# Side-chain preferences of a minibinder against a DUF4304 protein

The target is a DUF4304 domain-containing protein from Betaproteobacteria.

Target sequence: MNAKEKLLQKLSSLDSSGGIHRIHTALADAGFKYKGPANSQTLLYYFRSGGQEIGIAAIRGSPAVLSFPASFWRGRSSLGAALSKASCFYIEPEDCVSSSQYSAGQLRITTSSIEILLSIINEIIVPEAQEAGAQAWAN

Starting minibinder: MTKKVRKEIEEVIDIGFMEGDRDALTDDLKGIVKNALDIDASEQLKELKEKIEKGDVSKEEVFDVMKEVIDNN

Predicted complex (target, then binder):
Amino acid sequence: MNAKEKLLQKLSSLDSSGGIHRIHTALADAGFKYKGPANSQTLLYYFRSGGQEIGIAAIRGSPAVLSFPASFWRGRSSLGAALSKASCFYIEPEDCVSSSQYSAGQLRITTSSIEILLSIINEIIVPEAQEAGAQAWAN
Amino acid sequence: MTKKVRKEIEEVIDIGFMEGDRDALTDDLKGIVKNALDIDASEQLKELKEKIEKGDVSKEEVFDVMKEVIDNN
Repeated sequence: MNAKEKLLQKLSSLDSSGGIHRIHTALADAGFKYKGPANSQTLLYYFRSGGQEIGIAAIRGSPAVLSFPASFWRGRSSLGAALSKASCFYIEPEDCVSSSQYSAGQLRITTSSIEILLSIINEIIVPEAQEAGAQAWAN
Repeated sequence: MTKKVRKEIEEVIDIGFMEGDRDALTDDLKGIVKNALDIDASEQLKELKEKIEKGDVSKEEVFDVMKEVIDNN
């Protein structure tokens, strides 16, 4: 088992909701690669563009969190709107993080948040990241 | 520093700069030191953590600090 698989197993074992596994499956099925050393707490999802790796989502442990890299998401208003809606419906206010210079936002992965997180992934993250990857190919 | 530890540090730095999460980067670096040397590097990395929080640090600077911490302990 390689380093990224060990890390995924470690983070999933600490997550009683099963949400990390579901989010991983959604991102991997969409074609995103992932990486992280086994001795870390962060699993980064990315695509390649011109020899660069572009991070589009991260899973963290302790607590289980889905995070959105600012380097990709800064200035993409669709994510901000979705995070604002998510905070209104299912997620405790302390589980929502506004955008900053370093993170476009993060939400806890729980049994109550997972369906909204999967909706954000499938409706916003995947389409915008796949479009960005396709444009990098054209250049 | 071993090749394995060097690669782990480089990967954590790359992820942290792509992700931009200051707590995750520092926590991941401490995890590498804990696994390699069985020490809590919080004091050794305090100044680095402050620079990371300000955004006043390059990948090279982070790596150089980590190399010093690993090689001198």

All structures and effects on binding described here are computational predictions, not measurements.

## The second helix

The first round swaps binder aspartate 28 to glutamine, in the second helix, and is predicted to weaken binding greatly. Asp28 rests against target Ser40 and hydrogen-bonds to Thr42 and the Gln41 backbone, whereas the glutamine variant cannot be placed reliably. The longer side chain may overshoot these partners. The starting design remains the parent, the running best on which each swap is made.

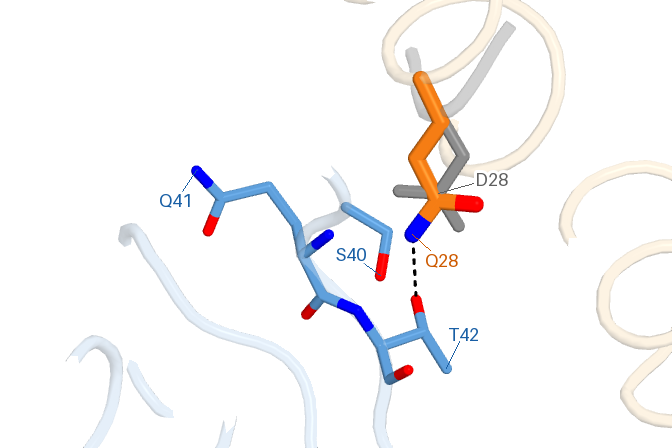
Aspartate 28 to glutamine, with the old side chain gray, the new one orange, and target Ser40, Gln41 and Thr42 blue. Dashes in these pictures mark polar contacts in a single prediction; the text follows the consensus of the predictions, so the two can differ.

Swapping aspartate 28 to asparagine is predicted to strengthen binding, and this variant becomes the parent. Asn28 keeps the same contacts with target Ser40, Gln41 and Thr42, although binder Asp21 stops packing against target Arg60. Asparagine matches aspartate in length, which suggests that reach governs the fit, but the contacts do not explain the gain itself.

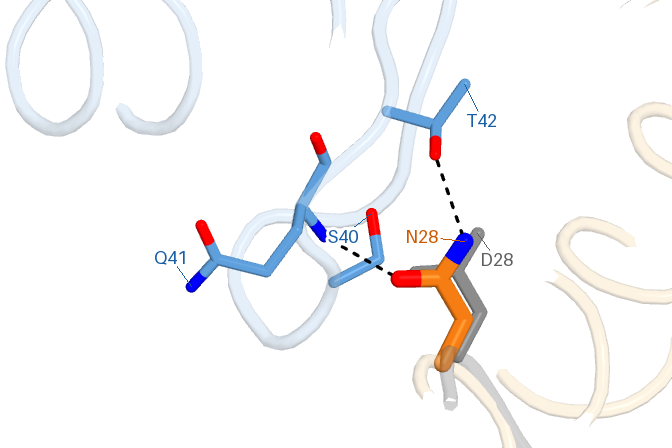
Aspartate 28 to asparagine, beside target Ser40, Gln41 and Thr42.

At the start of the same helix, arginine 22 to proline brings a predicted gain and is carried forward. Arg22 lies against target Tyr102 and hydrogen-bonds to it, while Pro22 has no persistent partner, and the binder shifts on the target. Proline often suits the first turn of a helix, so local rigidity or the new pose may outweigh the lost bond.

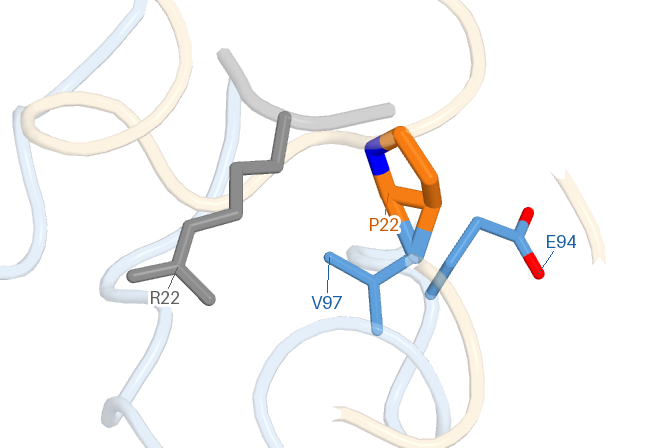
Arginine 22 to proline, with the old binder laid onto the new pose, near target Glu94 and Val97.

## The first and third helices

Changing binder glutamate 53 to lysine, in the third helix, is predicted to impair binding. Neither side chain holds a lasting contact with the target. The charge reversal could act at a distance or within the binder, but no direct interaction accounts for the loss.

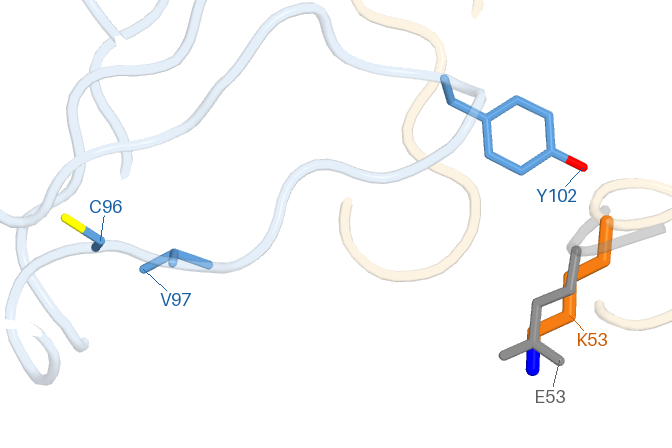
Binder glutamate 53 to lysine, near target Cys96, Val97 and Tyr102.

In the first helix, phenylalanine 17 to tyrosine is predicted to diminish binding. Neither ring engages the target steadily. Elsewhere, binder Met18, Pro22 and Ile32 gain packing against target Glu53, Tyr102 and Asn39, respectively, while binder Asn35 leaves Asn39 and binder Glu19 loses its backbone hydrogen bond to target Ala70. The added hydroxyl may alter how the helices sit.

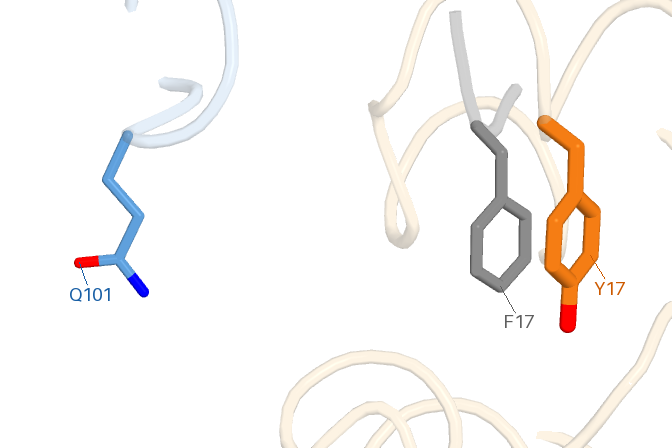
Phenylalanine 17 to tyrosine, near target Gln101.

A large predicted loss follows from glutamate 11 to aspartate, also in the first helix. Glu11 lies along target Lys35, Gly36 and Pro37, but Asp11 reaches only Pro37. Because the charge is unchanged, the extra methylene of glutamate appears important for covering this stretch.

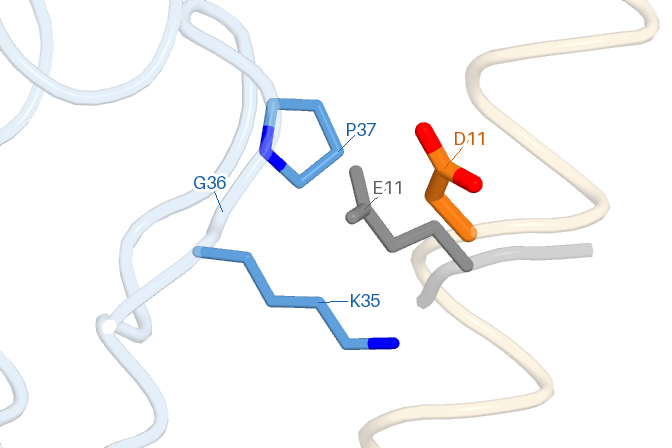
Glutamate 11 to aspartate, beside target Lys35, Gly36 and Pro37.

Shortening binder glutamate 53 to aspartate is predicted to destabilize the complex severely. The position still has no steady target partner, yet the backbone bond between binder Glu19 and target Ala70 disappears. Aspartate favors helices less than glutamate does, so an indirect structural effect is possible, though this would not explain the lysine result.

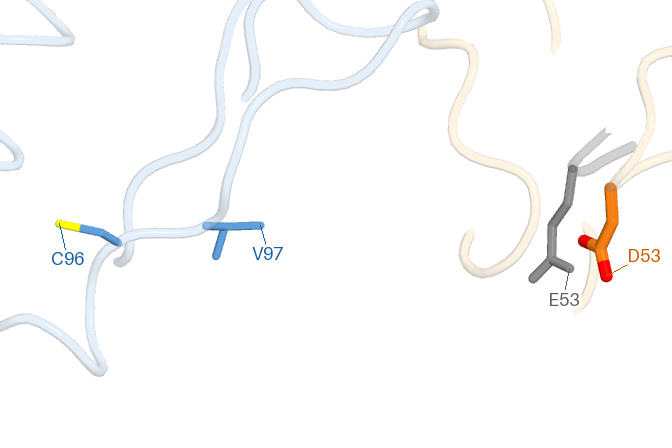
Binder glutamate 53 to aspartate, near target Cys96 and Val97.

The neighboring swap, isoleucine 52 to valine, is predicted to weaken binding. Neither residue makes sustained contact with the target, and the only interface change is new packing of binder Pro22 against target Tyr102. Removing a carbon may loosen the binder's own helical bundle.

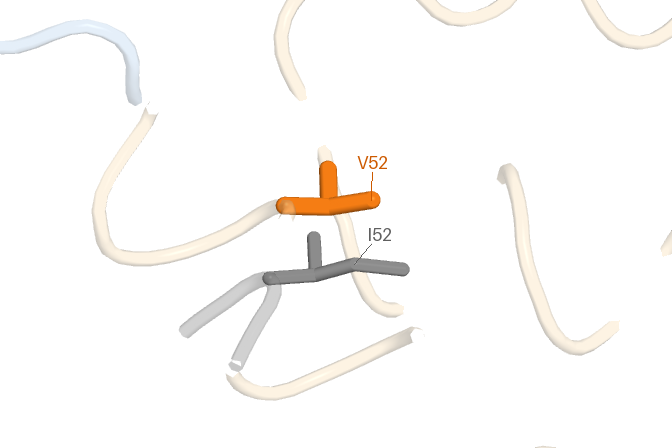
Isoleucine 52 to valine, with no target residue close enough to be drawn.

## The helical face and its surroundings

The next round combines aspartate 14 to glutamate, glutamate 19 to isoleucine and glutamate 53 to lysine in the binder, for a predicted loss. In the first helix, position 14 gives up a salt bridge to target Lys35, while also escaping the like charge of target Glu53. Ile19 trades a salt bridge to target Arg60 and a hydrogen bond to Ser67 for packing against Ala58, keeping the backbone bond to Ala70. Binder Ile15 leaves target Thr42, and binder Ile32 replaces Asn35 against target Asn39. Lys53 again finds no steady partner; it is unfavorable alone, but its share here is uncertain.

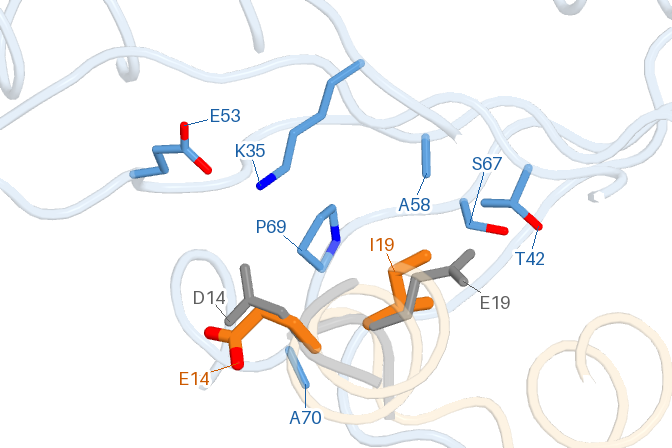
Glutamate 19 to isoleucine and aspartate 14 to glutamate, with target residues including Lys35, Glu53, Ala58 and Ser67.

Together, glutamate 11 to serine, aspartate 23 to tyrosine and asparagine 28 to serine are predicted to impair binding sharply. No dependable arrangement of the complex emerges. In the parent, Glu11 and Asn28 both contact the target segment from Lys35 to Thr42, whereas Asp23, in the second helix, has no regular partner. Shortening both contacting residues may be too costly, but the swaps cannot be separated.

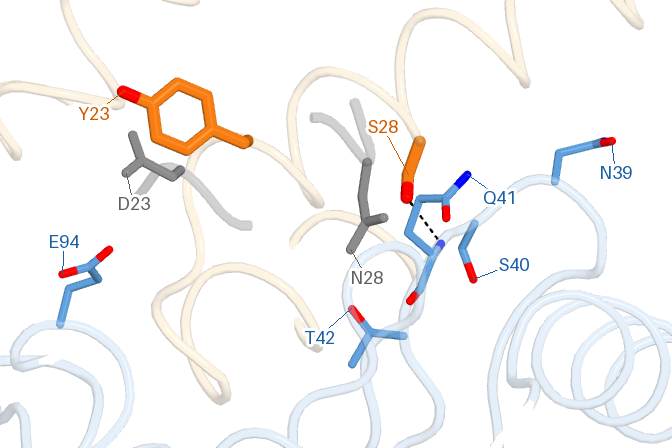
Asparagine 28 to serine and aspartate 23 to tyrosine, with target Asn39, Ser40, Gln41, Thr42 and Glu94.

Phenylalanine 17 to leucine is predicted to diminish binding greatly. Leu17 also lacks a steady target contact. Binder Pro22 meets target Tyr102 and binder Asp14 moves away from target Glu53, but the backbone bond from binder Glu19 to target Ala70 is lost, as it is with tyrosine. Phenylalanine may therefore help position the end of the first helix.

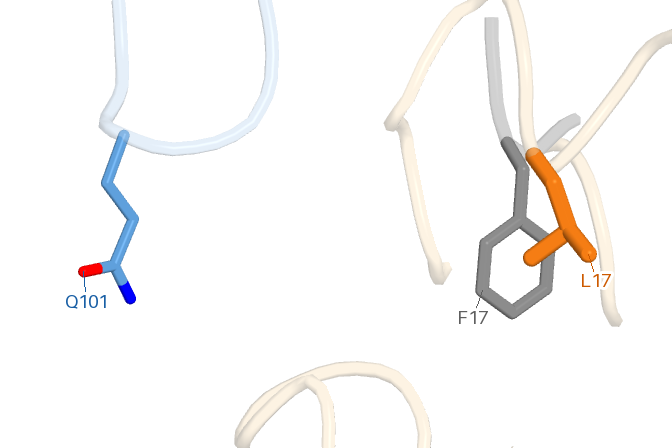
Phenylalanine 17 to leucine, near target Gln101.

A round joining binder glutamate 8 to aspartate, asparagine 28 to serine and glycine 55 to proline is predicted to destabilize the complex. Asp8, in the first helix, stays against target Pro37 but loses the hydrogen bond to Asn39. Ser28 retains target Ser40 and Gln41 but loses the bond to Thr42. Loop position 55 merely grazes target Gln101 instead of Ser100. The missing bonds are plausible causes, although no swap is isolated.

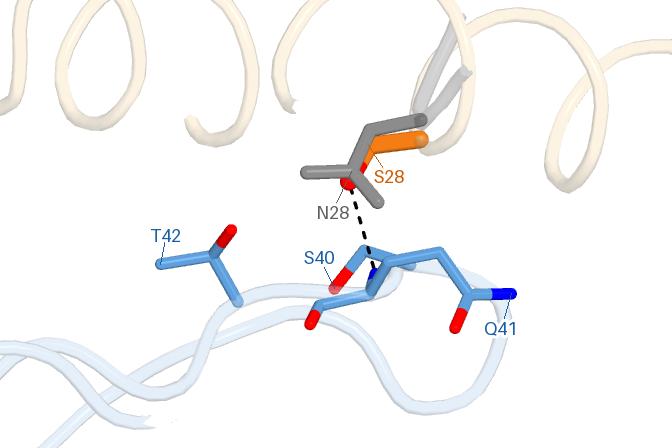
Asparagine 28 to serine, beside target Ser40, Gln41 and Thr42.

Swapping glutamate 11 to lysine produces a large predicted loss. Where Glu11 covers target Lys35, Gly36 and Pro37, the lysine variant has no trustworthy docked position. Repulsion from Lys35 is a reasonable inference, suggesting that length alone is insufficient.

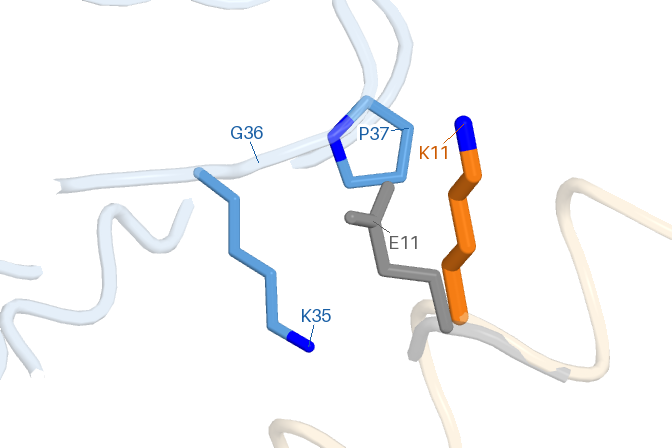
Glutamate 11 to lysine, beside target Lys35, Gly36 and Pro37.

Combining binder aspartate 14 to asparagine, asparagine 35 to leucine and lysine 54 to aspartate is predicted to weaken binding substantially. Neutral Asn14 cannot keep the salt bridge to target Lys35, and binder Glu11 also loses that lysine. Leu35, in the second helix, only brushes target Asn39, where Asn35 packs, and Asp54, in the third, skims target Tyr102. New packing by binder Met18, Pro22 and Ile32 does not compensate. Disengagement from Lys35 may contribute, but individual effects are unresolved.

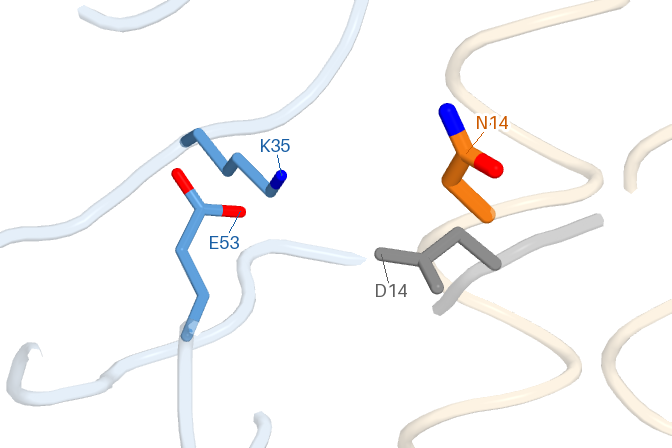
Aspartate 14 to asparagine, near target Lys35 and Glu53.

With binder isoleucine 15 to leucine, glutamate 19 to valine and glutamate 53 to lysine, the predicted loss is large, and the binder's placement becomes uncertain. In the parent, Ile15 nestles among target Lys35, Thr42 and Leu44, and Glu19 bonds to Arg60 and Ser67. Altered branching at 15, lost polar bonds at 19 and the charge reversal at 53 could each play a part.

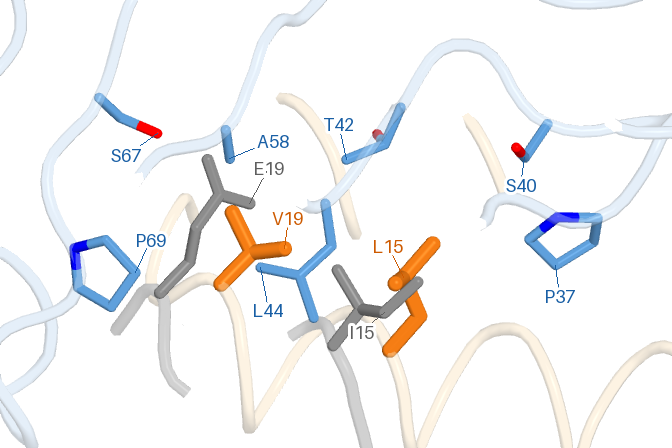
Glutamate 19 to valine and isoleucine 15 to leucine, with target residues including Thr42, Leu44, Ala58 and Ser67.

## The third helix and adjoining loop

Binder glycine 55 to tyrosine is predicted to impair binding. Gly55 grazes target Ser100, whereas Tyr55 finds no lasting partner. Binder Pro22 and the backbone of binder Glu53 gain contacts with target Tyr102, and Ile32 with target Asn39, so the contacts explain the loss poorly. The loop may prefer the flexibility of glycine.

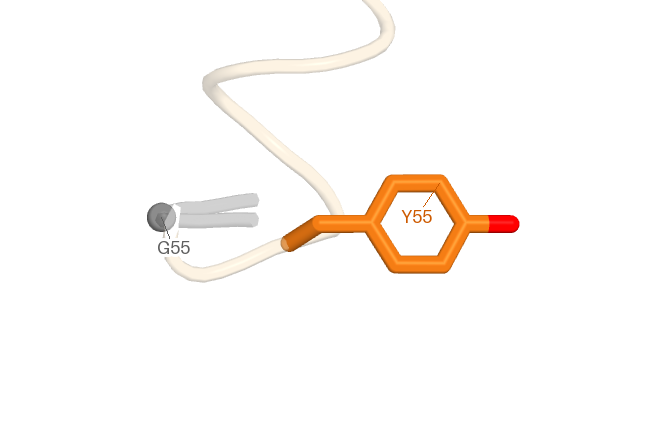
Binder glycine 55 to tyrosine, with the old binder laid onto the new pose and no target residue near enough to draw.

Changing lysine 54 to phenylalanine is predicted to diminish binding. Lys54 has no steady target contact, and the new ring only skims target Tyr102, against which binder Pro22 now packs. A hydrophobic group probably gains little with so little burial.

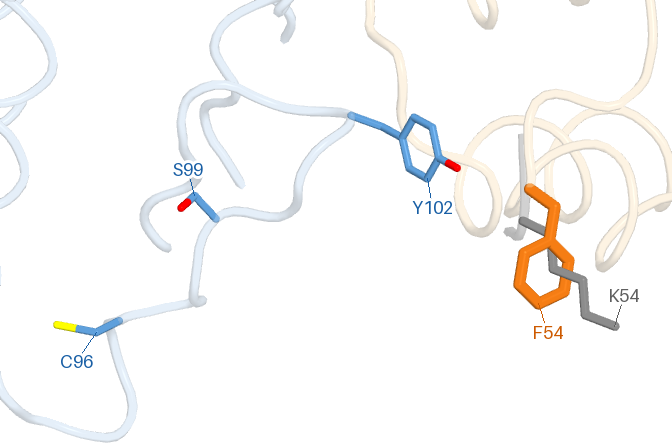
Lysine 54 to phenylalanine, near target Cys96, Ser99 and Tyr102.

## Around target Lys35 and Arg60

Glutamate 11 to asparagine is predicted to destabilize the complex greatly. Asn11 loses target Lys35 and Gly36 and scarcely reaches Pro37. Binder Glu8 also leaves Pro37, although Met18 gains packing against target Glu53. Alongside the aspartate and lysine results, this suggests that position 11 needs length and probably negative charge.

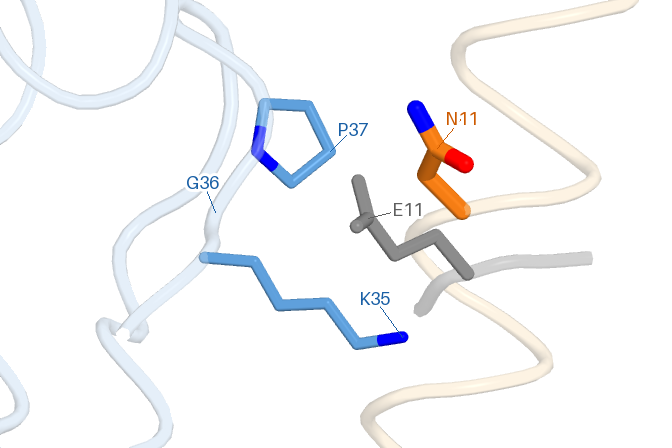
Glutamate 11 to asparagine, beside target Lys35, Gly36 and Pro37.

A round combining aspartate 14 to glutamate, glutamate 19 to isoleucine and asparagine 28 to aspartate is predicted to improve binding, and all three swaps are kept. Glu14 only brushes target Lys35, giving up the salt bridge. Ile19 exchanges its predecessor's polar side-chain contacts for packing against target Ala58 and Pro69, retaining the backbone bond to Ala70. Asp28 preserves the contacts of Asn28 and adds a salt bridge to target Arg60. Binder Gly20 gains a backbone bond to target Ser103, while binder Ile15 leaves Thr42 and Asp21 loses its bridge to Arg60.

Asp28 may take over Arg60 as Ile19 fills a nonpolar patch, which would explain why aspartate suits this setting despite trailing asparagine earlier. The same swaps at 14 and 19 give a predicted loss alongside Lys53, so the gain can be assigned only to the combination.

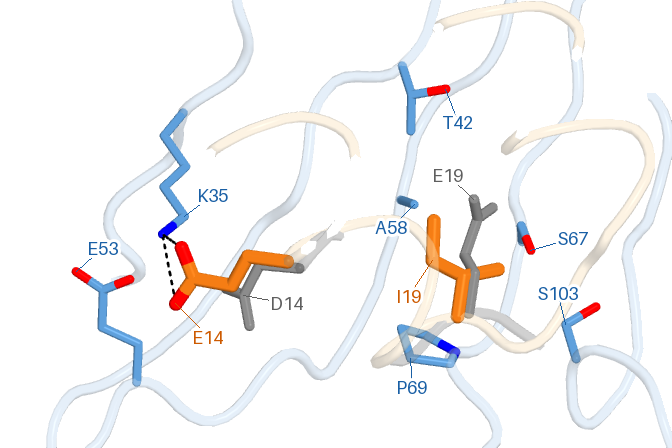
Glutamate 19 to isoleucine and aspartate 14 to glutamate, with target residues including Lys35, Ala58, Pro69 and Ser103.

## The whole interface

This last variant is the best overall, with a confidently modelled interface and a large predicted gain over the start. It carries Glu14, Ile19 and Pro22, with position 28 back at aspartate.

Final minibinder: MTKKVRKEIEEVIEIGFMIGDPDALTDDLKGIVKNALDIDASEQLKELKEKIEKGDVSKEEVFDVMKEVIDNN

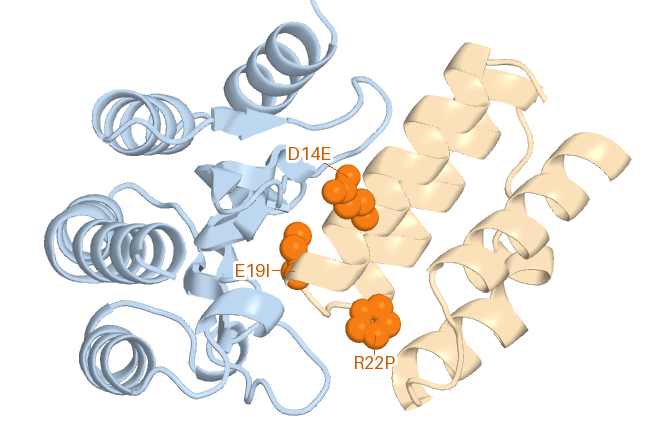
The final complex, with the target pale blue, the binder pale orange and side chains that differ from the start as orange spheres.

The predictions favor a first helix that begins its contacts with long acidic side chains and continues with nonpolar ones. Binder Glu8, Glu11 and Val12 surround target Pro37, with Glu8 bonding to Asn39. Binder Ile15 and Met18 cover target Leu44, and Ile19 meets Ala58 and Pro69. The backbone of binder residues 18 to 20 bonds to target Ala70, Ser71 and Ser103.

In the second helix, they favor proline at 22, which finally rests against target Tyr102, with Ala24 against target Arg60 and Asn35 against target Asn39. Position 28 calls for a short side chain that bonds to target Gln41 and Thr42: asparagine alongside Glu19, or aspartate reaching Arg60 alongside Glu14 and Ile19.

The predictions disfavor shortening Glu11 or reversing its charge, and lengthening position 28 to glutamine. They also favor retaining binder Phe17, Ile52, Glu53, Lys54 and Gly55, where every replacement tried brings a predicted loss despite little direct contact with the target.